# A minibinder for AP4A hydrolase

Our target is AP4A hydrolase from the Microgenomates group: MKQALSAGGVAYKQDPTGIVWLLIKPRPSIDFPKERYQLPKGLIEEGEGVAEAALREVKEETGIMATIKQKVSESKYIYTYEGERVFKIVSYFLMEYVSGQPTENSEVEKVMWLSYPEAYERLTYSSDKQILKKAQGDSNQLLTTNGPGR

We start from this minibinder: QLSFEERLLEFIREIKEKMEKNDPGRIDLSDEQWDFFMLVKEEYRKGNSPVKAVLQGFKDAAGKFILEAIKSNQ

Modelled complex:
Amino acid sequence: MKQALSAGGVAYKQDPTGIVWLLIKPRPSIDFPKERYQLPKGLIEEGEGVAEAALREVKEETGIMATIKQKVSESKYIYTYEGERVFKIVSYFLMEYVSGQPTENSEVEKVMWLSYPEAYERLTYSSDKQILKKAQGDSNQLLTTNGPGR
Amino acid sequence: QLSFEERLLEFIREIKEKMEKNDPGRIDLSDEQWDFFMLVKEEYRKGNSPVKAVLQGFKDAAGKFILEAIKSNQ
């Protein structure tokens, strides 16, 4: 059995209308034929640090450059790939937008900035919703303790 | 107080419920469910007869999923 170790980001941007969160819509595949919405993530490469992988995957999947604020949590699940059960652990990091524009690609059909309520409802998997919920709380704490004029 | 086998039966039912609500190819686990699954996998590897009997007695998709996941890492 293969254990897939991945890293991803829960990226936010401060917008005049409020805080918005970065989601993707991956293209359907044989093992995941249904429409789904996720946080950006991907496999950690050999010799790569977990945080380094998270930043790389966010940039690759979304076109967004960000800076890590802190680790949020991990999601854990079992899925089928080519007839085999795969154990996956994804480490997620809270990220603040730095630069870039949403850029779709061969693996990602749509890249979106959404308000928290919209992002929460749009996410397909309950573990991703829980990761976003924690990230929202973490970001709120950082912004209230570090920002003048809050 | 749940015995190991009682918790295992409960876990199988939890997986069945998730399979009905999620993409059938992906089953999200809580931290507690993940930790318990790792214990089940270890007991199966050790040859624990009650654990094997429970898992082998289920013919539904949830039992098959769990058994396949355990064996695929062997």

Every structure and binding outcome here is a prediction drawn from a modelled interface, and none is measured.

## The short strand and the fourth helix

Our first mutant is D28Q/E68Q/A69D. In the starting design, our reference, binder Asp28 hydrogen-bonds to target Ser127, Glu68 forms a salt bridge with target Arg85, and Ala69 rests against target Ile78, Arg85 and Phe87. With these changes, the binder is expected to bind less tightly. No reliable pose emerges, though a carboxylate beside hydrophobic residues is a plausible cost.

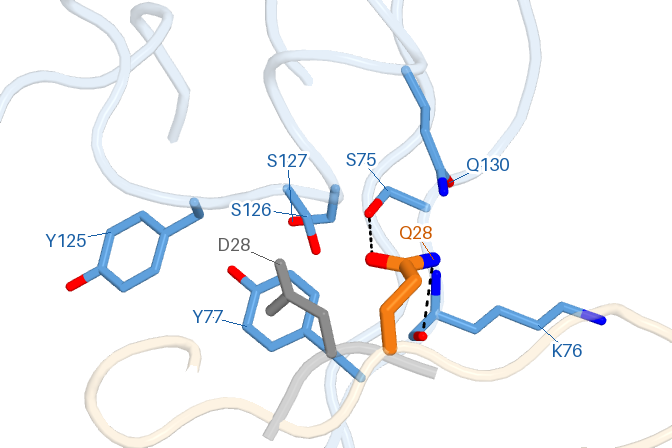
D28Q near target Tyr125, Ser126 and Ser127, with the old side chain gray, the new one orange and target residues blue. Each close-up shows one of several predicted models, with close polar atoms joined by dashes; only those that persist from model to model count as bonds in the text.

Next comes L29P/F65Y/S72T. Binder Leu29 pairs its backbone with target Lys76, Phe65 lies against target Ile78 and Arg85, and Ser72 hydrogen-bonds to that arginine's backbone. Together, the changes greatly decrease predicted affinity. The pose is uncertain, but proline lacks an amide hydrogen and may disrupt the backbone pairing.

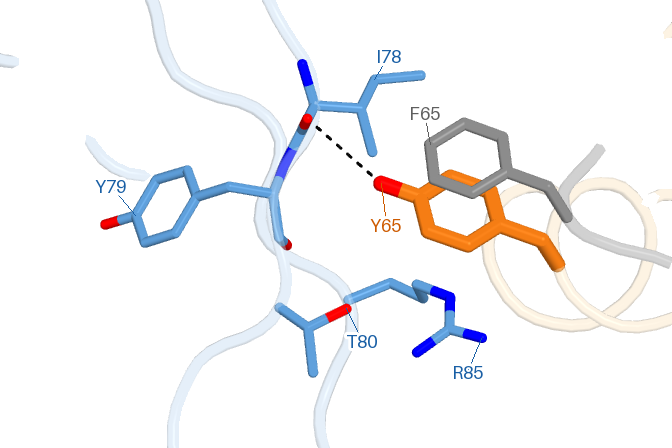
F65Y beside target Ile78 and Arg85.

Now take D23F/R26T/S72D, which changes Ser72 again. Binder Asp23 grazes target Phe32 and Tyr125, while Arg26 contacts target Tyr77, Tyr125, Ser127 and Asp128. This combination is predicted to strongly disfavor binding. We have no dependable structure, although losing the arginine's salt bridge to Asp128 could contribute.

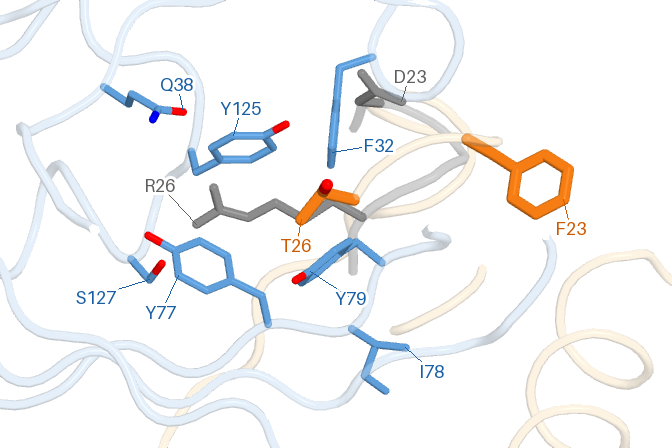
R26T and D23F near target Phe32, Tyr77 and Tyr125.

## The second helix and its neighbors

Still working from the start, we try W34F/K41R. Binder Trp34 sits against target Lys76, Phe87 and Ile89, and Lys41 just brushes target Met1 and Phe87. With this pair, the binder is expected to bind far more tightly, and it becomes the reference.

Phe34 keeps the same partners, and Arg41 settles against target Phe87. Binder Gln74 gains contacts with target Val86 and the Phe87 backbone, and Glu68 packs against target Arg85, while Ala69 loses some packing. Perhaps the smaller ring fits more comfortably and the flat guanidinium suits an aromatic neighbor, but we cannot divide the credit.

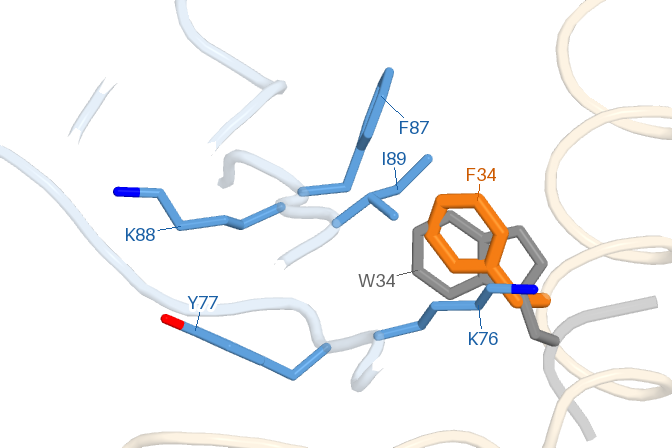
W34F among target Lys76, Phe87 and Ile89.

What about L29E/Q74I? Binder Leu29 leans on target Ile78, and Gln74 holds target Val86 and Phe87. The changes sharply decrease computed affinity. No convincing pose appears; putting a charge against that isoleucine may be costly.

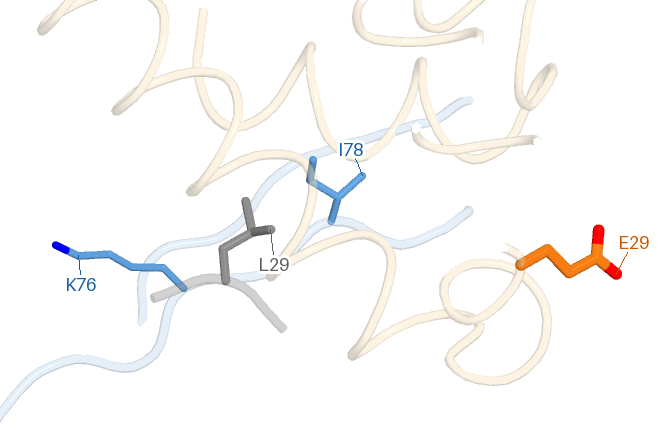
L29E laid onto the earlier design's pose, beside target Lys76 and Ile78.

L29V/F34L/F37E replaces binder residues that together cover target Lys76, Ile78, Phe87 and Ile89. It is predicted to disfavor binding heavily. The new contacts are unknown, but removing both aromatic rings and adding a charge probably spoils the match to this largely hydrophobic patch.

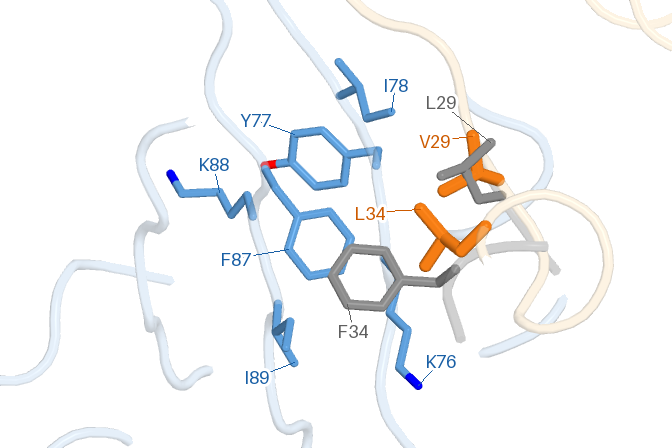
L29V and F34L near target Lys76, Ile78, Phe87 and Ile89.

Consider E10Q/R41K. Binder Glu10 has no lasting target contact, while Arg41 lies on target Phe87. This mutant is expected to bind far less tightly. Neither new residue holds the target steadily, and binder Met38, Glu68 and Gln74 lose packing. Since lysine keeps the charge, arginine's shape may be what matters, though E10Q could also contribute.

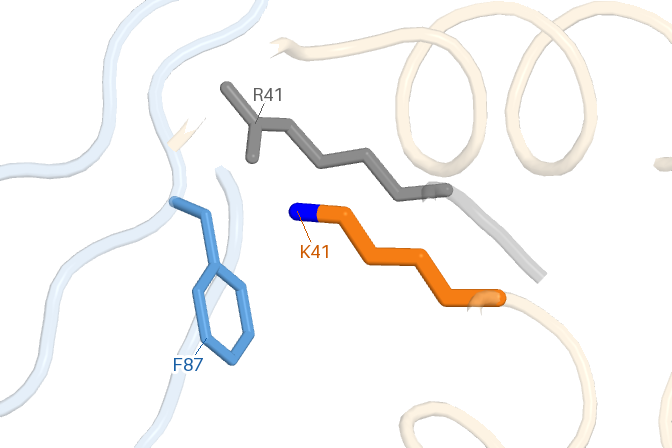
R41K beside target Phe87.

In I27F/D28L/F34N, binder Ile27 starts out backbone-paired with target Ile78, Asp28 bonded to target Ser127, and Phe34 on the hydrophobic patch. The changes greatly reduce modelled affinity. Without a trustworthy pose, we can only suspect mismatched chemistry: leucine at a polar site and asparagine at a greasy one.

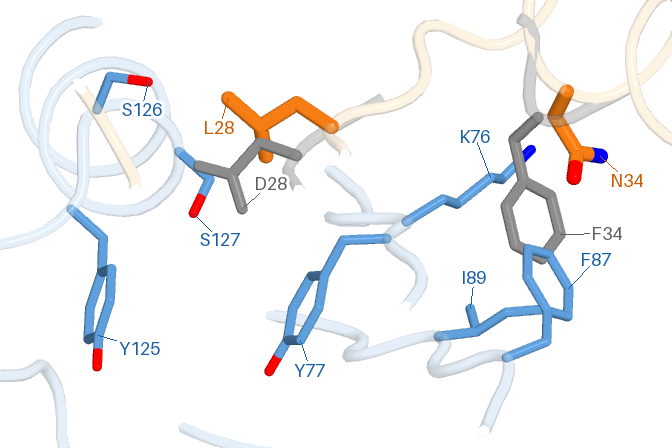
D28L and F34N near target Ser127, Lys76, Phe87 and Ile89.

## The loop leading into the strand

We turn to G25N/I27V/L39Y. Binder Gly25 only skims the target around Phe32 and Thr80, Ile27 pairs with target Ile78, and Leu39 has no steady partner. This set is predicted to favor binding, and we carry it forward as the reference.

Val27 preserves the pairing. Asn25 packs against target Phe32 and Thr80 and hydrogen-bonds to the target's Thr80, Arg85 and Asp31 backbone. Nearby, binder Asp23 engages target Tyr125, and Arg26 reaches target Phe32. An amide can both donate and accept hydrogen bonds, so Asn25 may anchor this loop, although its effect is not isolated.

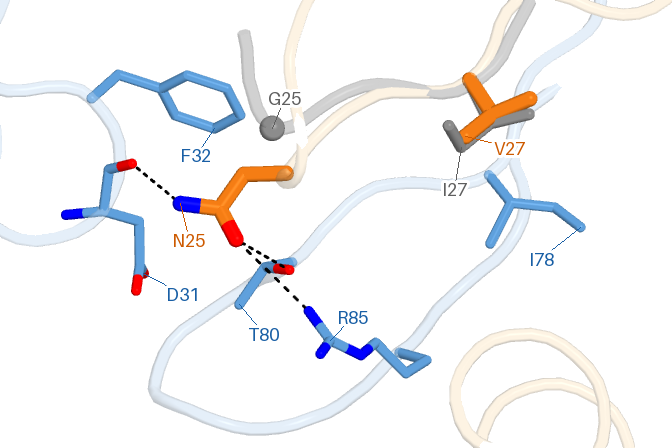
G25N and I27V with target Asp31, Phe32, Ile78, Thr80 and Arg85.

Next is P24L/M38F. Binder Pro24 makes no persistent contact, and Met38 touches target Phe87. With these changes, we expect much weaker binding. Leu24 reaches target Thr124 and Tyr125, but binder Asp23 loses that tyrosine, Asn25 loses its bond to target Arg85, and Phe38 finds no steady partner. Proline may have been shaping the loop, and flexible methionine may fit where a ring cannot.

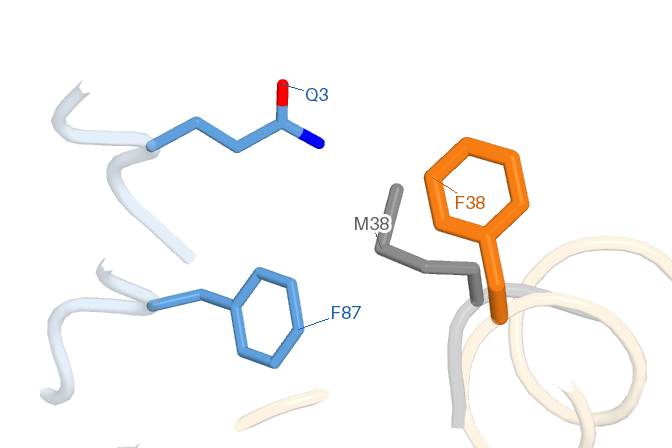
M38F near target Gln3 and Phe87.

## Around target Lys76 and Phe87

D31Y/R41W changes binder Asp31, salt-bridged to target Lys76, and Arg41, resting on target Phe87. Predicted affinity falls steeply. Tyr31 now hydrogen-bonds to target Ser73, and Trp41 lies on target Met1. These contacts apparently cannot replace the charge pair and the packing on Phe87.

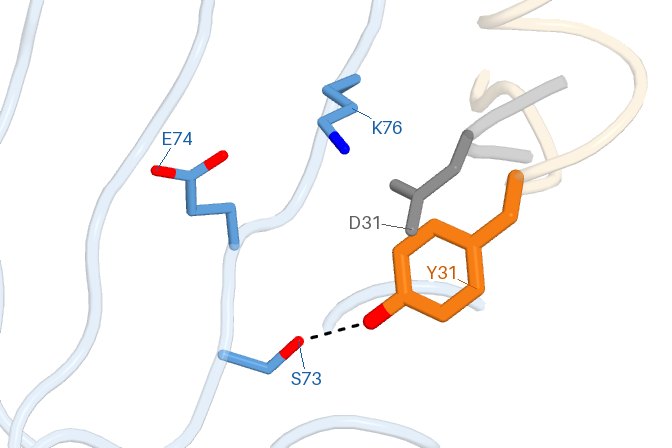
D31Y near target Ser73, Glu74 and Lys76.

Then we have F34V/I66V. Binder Phe34 spans target Lys76, Phe87 and Ile89, whereas Ile66 hardly reaches target Ile78. The pair strongly disfavors modelled binding. Val34 retains only Lys76, Val66 has no steady contact, and binder Asp31 and Arg41 lose their partners. Valine seems too short to cover the patch.

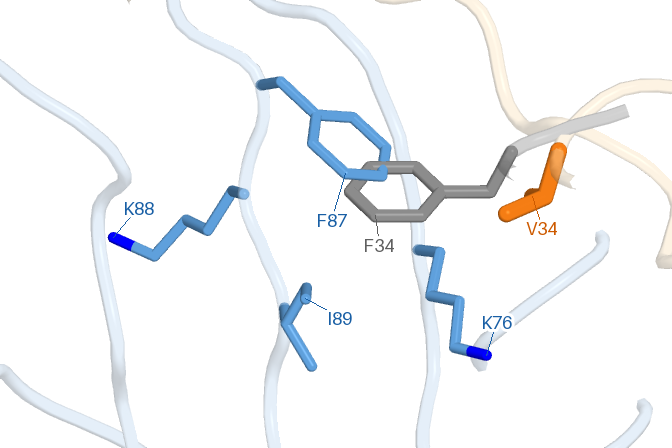
F34V facing target Lys76, Phe87 and Ile89.

R26K/F34L/E68K changes that phenylalanine again, along with binder Arg26, nestled among target Phe32, Tyr77, Tyr79 and Tyr125, and Glu68, paired with target Arg85. The mutant is expected to bind far less tightly. Its pose is unresolved, but Lys68 could repel Arg85, and the other changes give up flat packing surfaces.

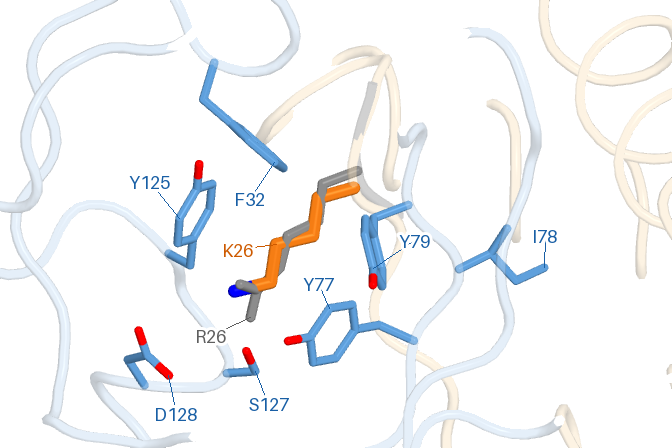
R26K among target Phe32, Tyr77, Tyr79 and Tyr125.

## The interface rim and the strand

Now consider N22G/I70V, where neither original binder residue contacts the target steadily. The changes increase predicted affinity, and this becomes the reference. The new residues make no steady contact either, so the contacts do not explain the gain.

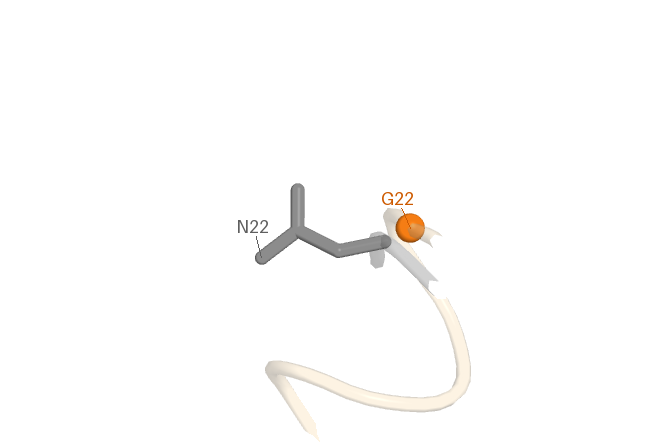
N22G, with no target residue close enough to draw.

In D23P/F34I, binder Asp23 begins against target Phe32 and hydrogen-bonded to target Tyr125, with Phe34 on its usual patch. The combination is predicted to strongly disfavor binding. We get no reliable pose; losing the hydrogen bond or the aromatic ring could be responsible.

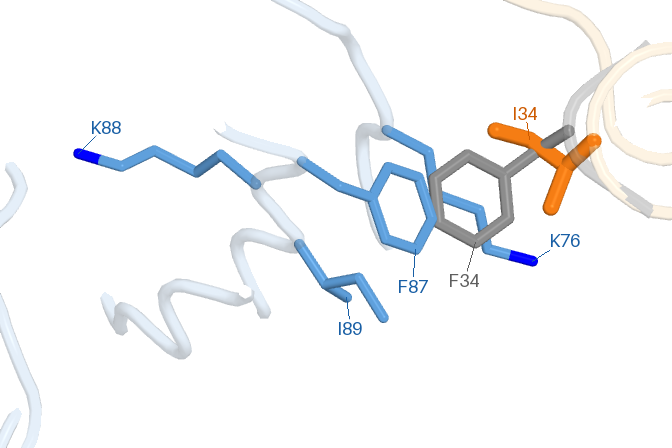
F34I beside target Lys76, Phe87 and Ile89.

With D28F/L29W, we replace binder Asp28, hydrogen-bonded to target Ser126 and Ser127, and Leu29, which meets target Lys76 and Ile78. We expect this binder to bind far less tightly. Its placement is uncertain, but phenylalanine's side chain cannot make those hydrogen bonds, and tryptophan may crowd the strand.

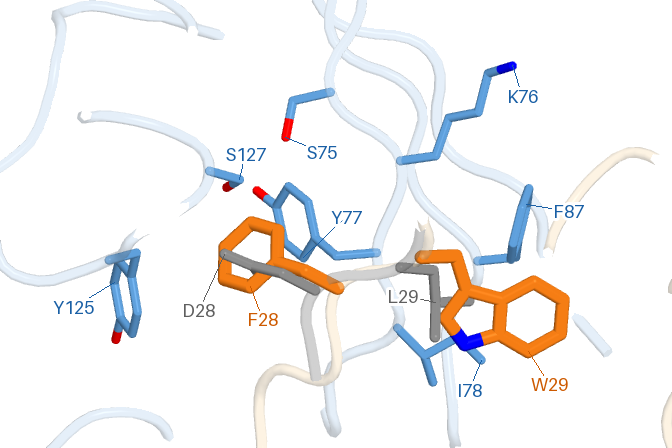
D28F and L29W near target Lys76, Ile78 and Ser127.

## What this target wants

The best design carries N22G/G25N/I27V/W34F/L39Y/K41R/I70V and is predicted to bind far more tightly than the start.

Here is its sequence: QLSFEERLLEFIREIKEKMEKGDPNRVDLSDEQFDFFMYVREEYRKGNSPVKAVLQGFKDAAGKFILEAVKSNQ

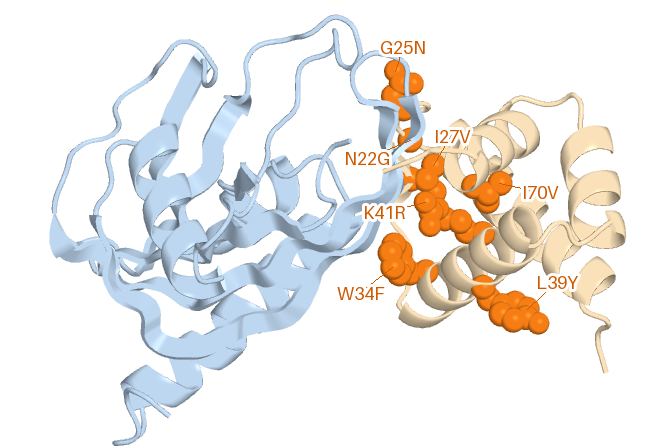
The final complex, with the target pale blue, the binder pale orange and side chains that differ from the start as orange spheres.

The predictions favor a binder whose backbone at positions 25, 27 and 29 pairs with target Thr80, Ile78 and Lys76. Around that pairing, they favor binder Asp23 against target Tyr125, a hydrogen-bonding Asn25, Arg26 among the target's aromatic rings and paired with its Asp128, and Asp28 bonded to its Ser126 and Ser127.

Over target Ile78, Phe87 and Ile89, they favor hydrophobic cover from binder Leu29, Phe34, Phe37, Met38, Phe65 and Ala69, with Arg41 and Gln74 alongside. Binder Asp31 and Glu68 supply negative charges for target Lys76 and Arg85.

The predictions argue against nonaromatic residues at binder position 34, lysine or tryptophan at 41, hydrophobic residues at 28, replacing Leu29, and acids on the hydrophobic patch. Because every mutant combines changes, each of these preferences remains an inference.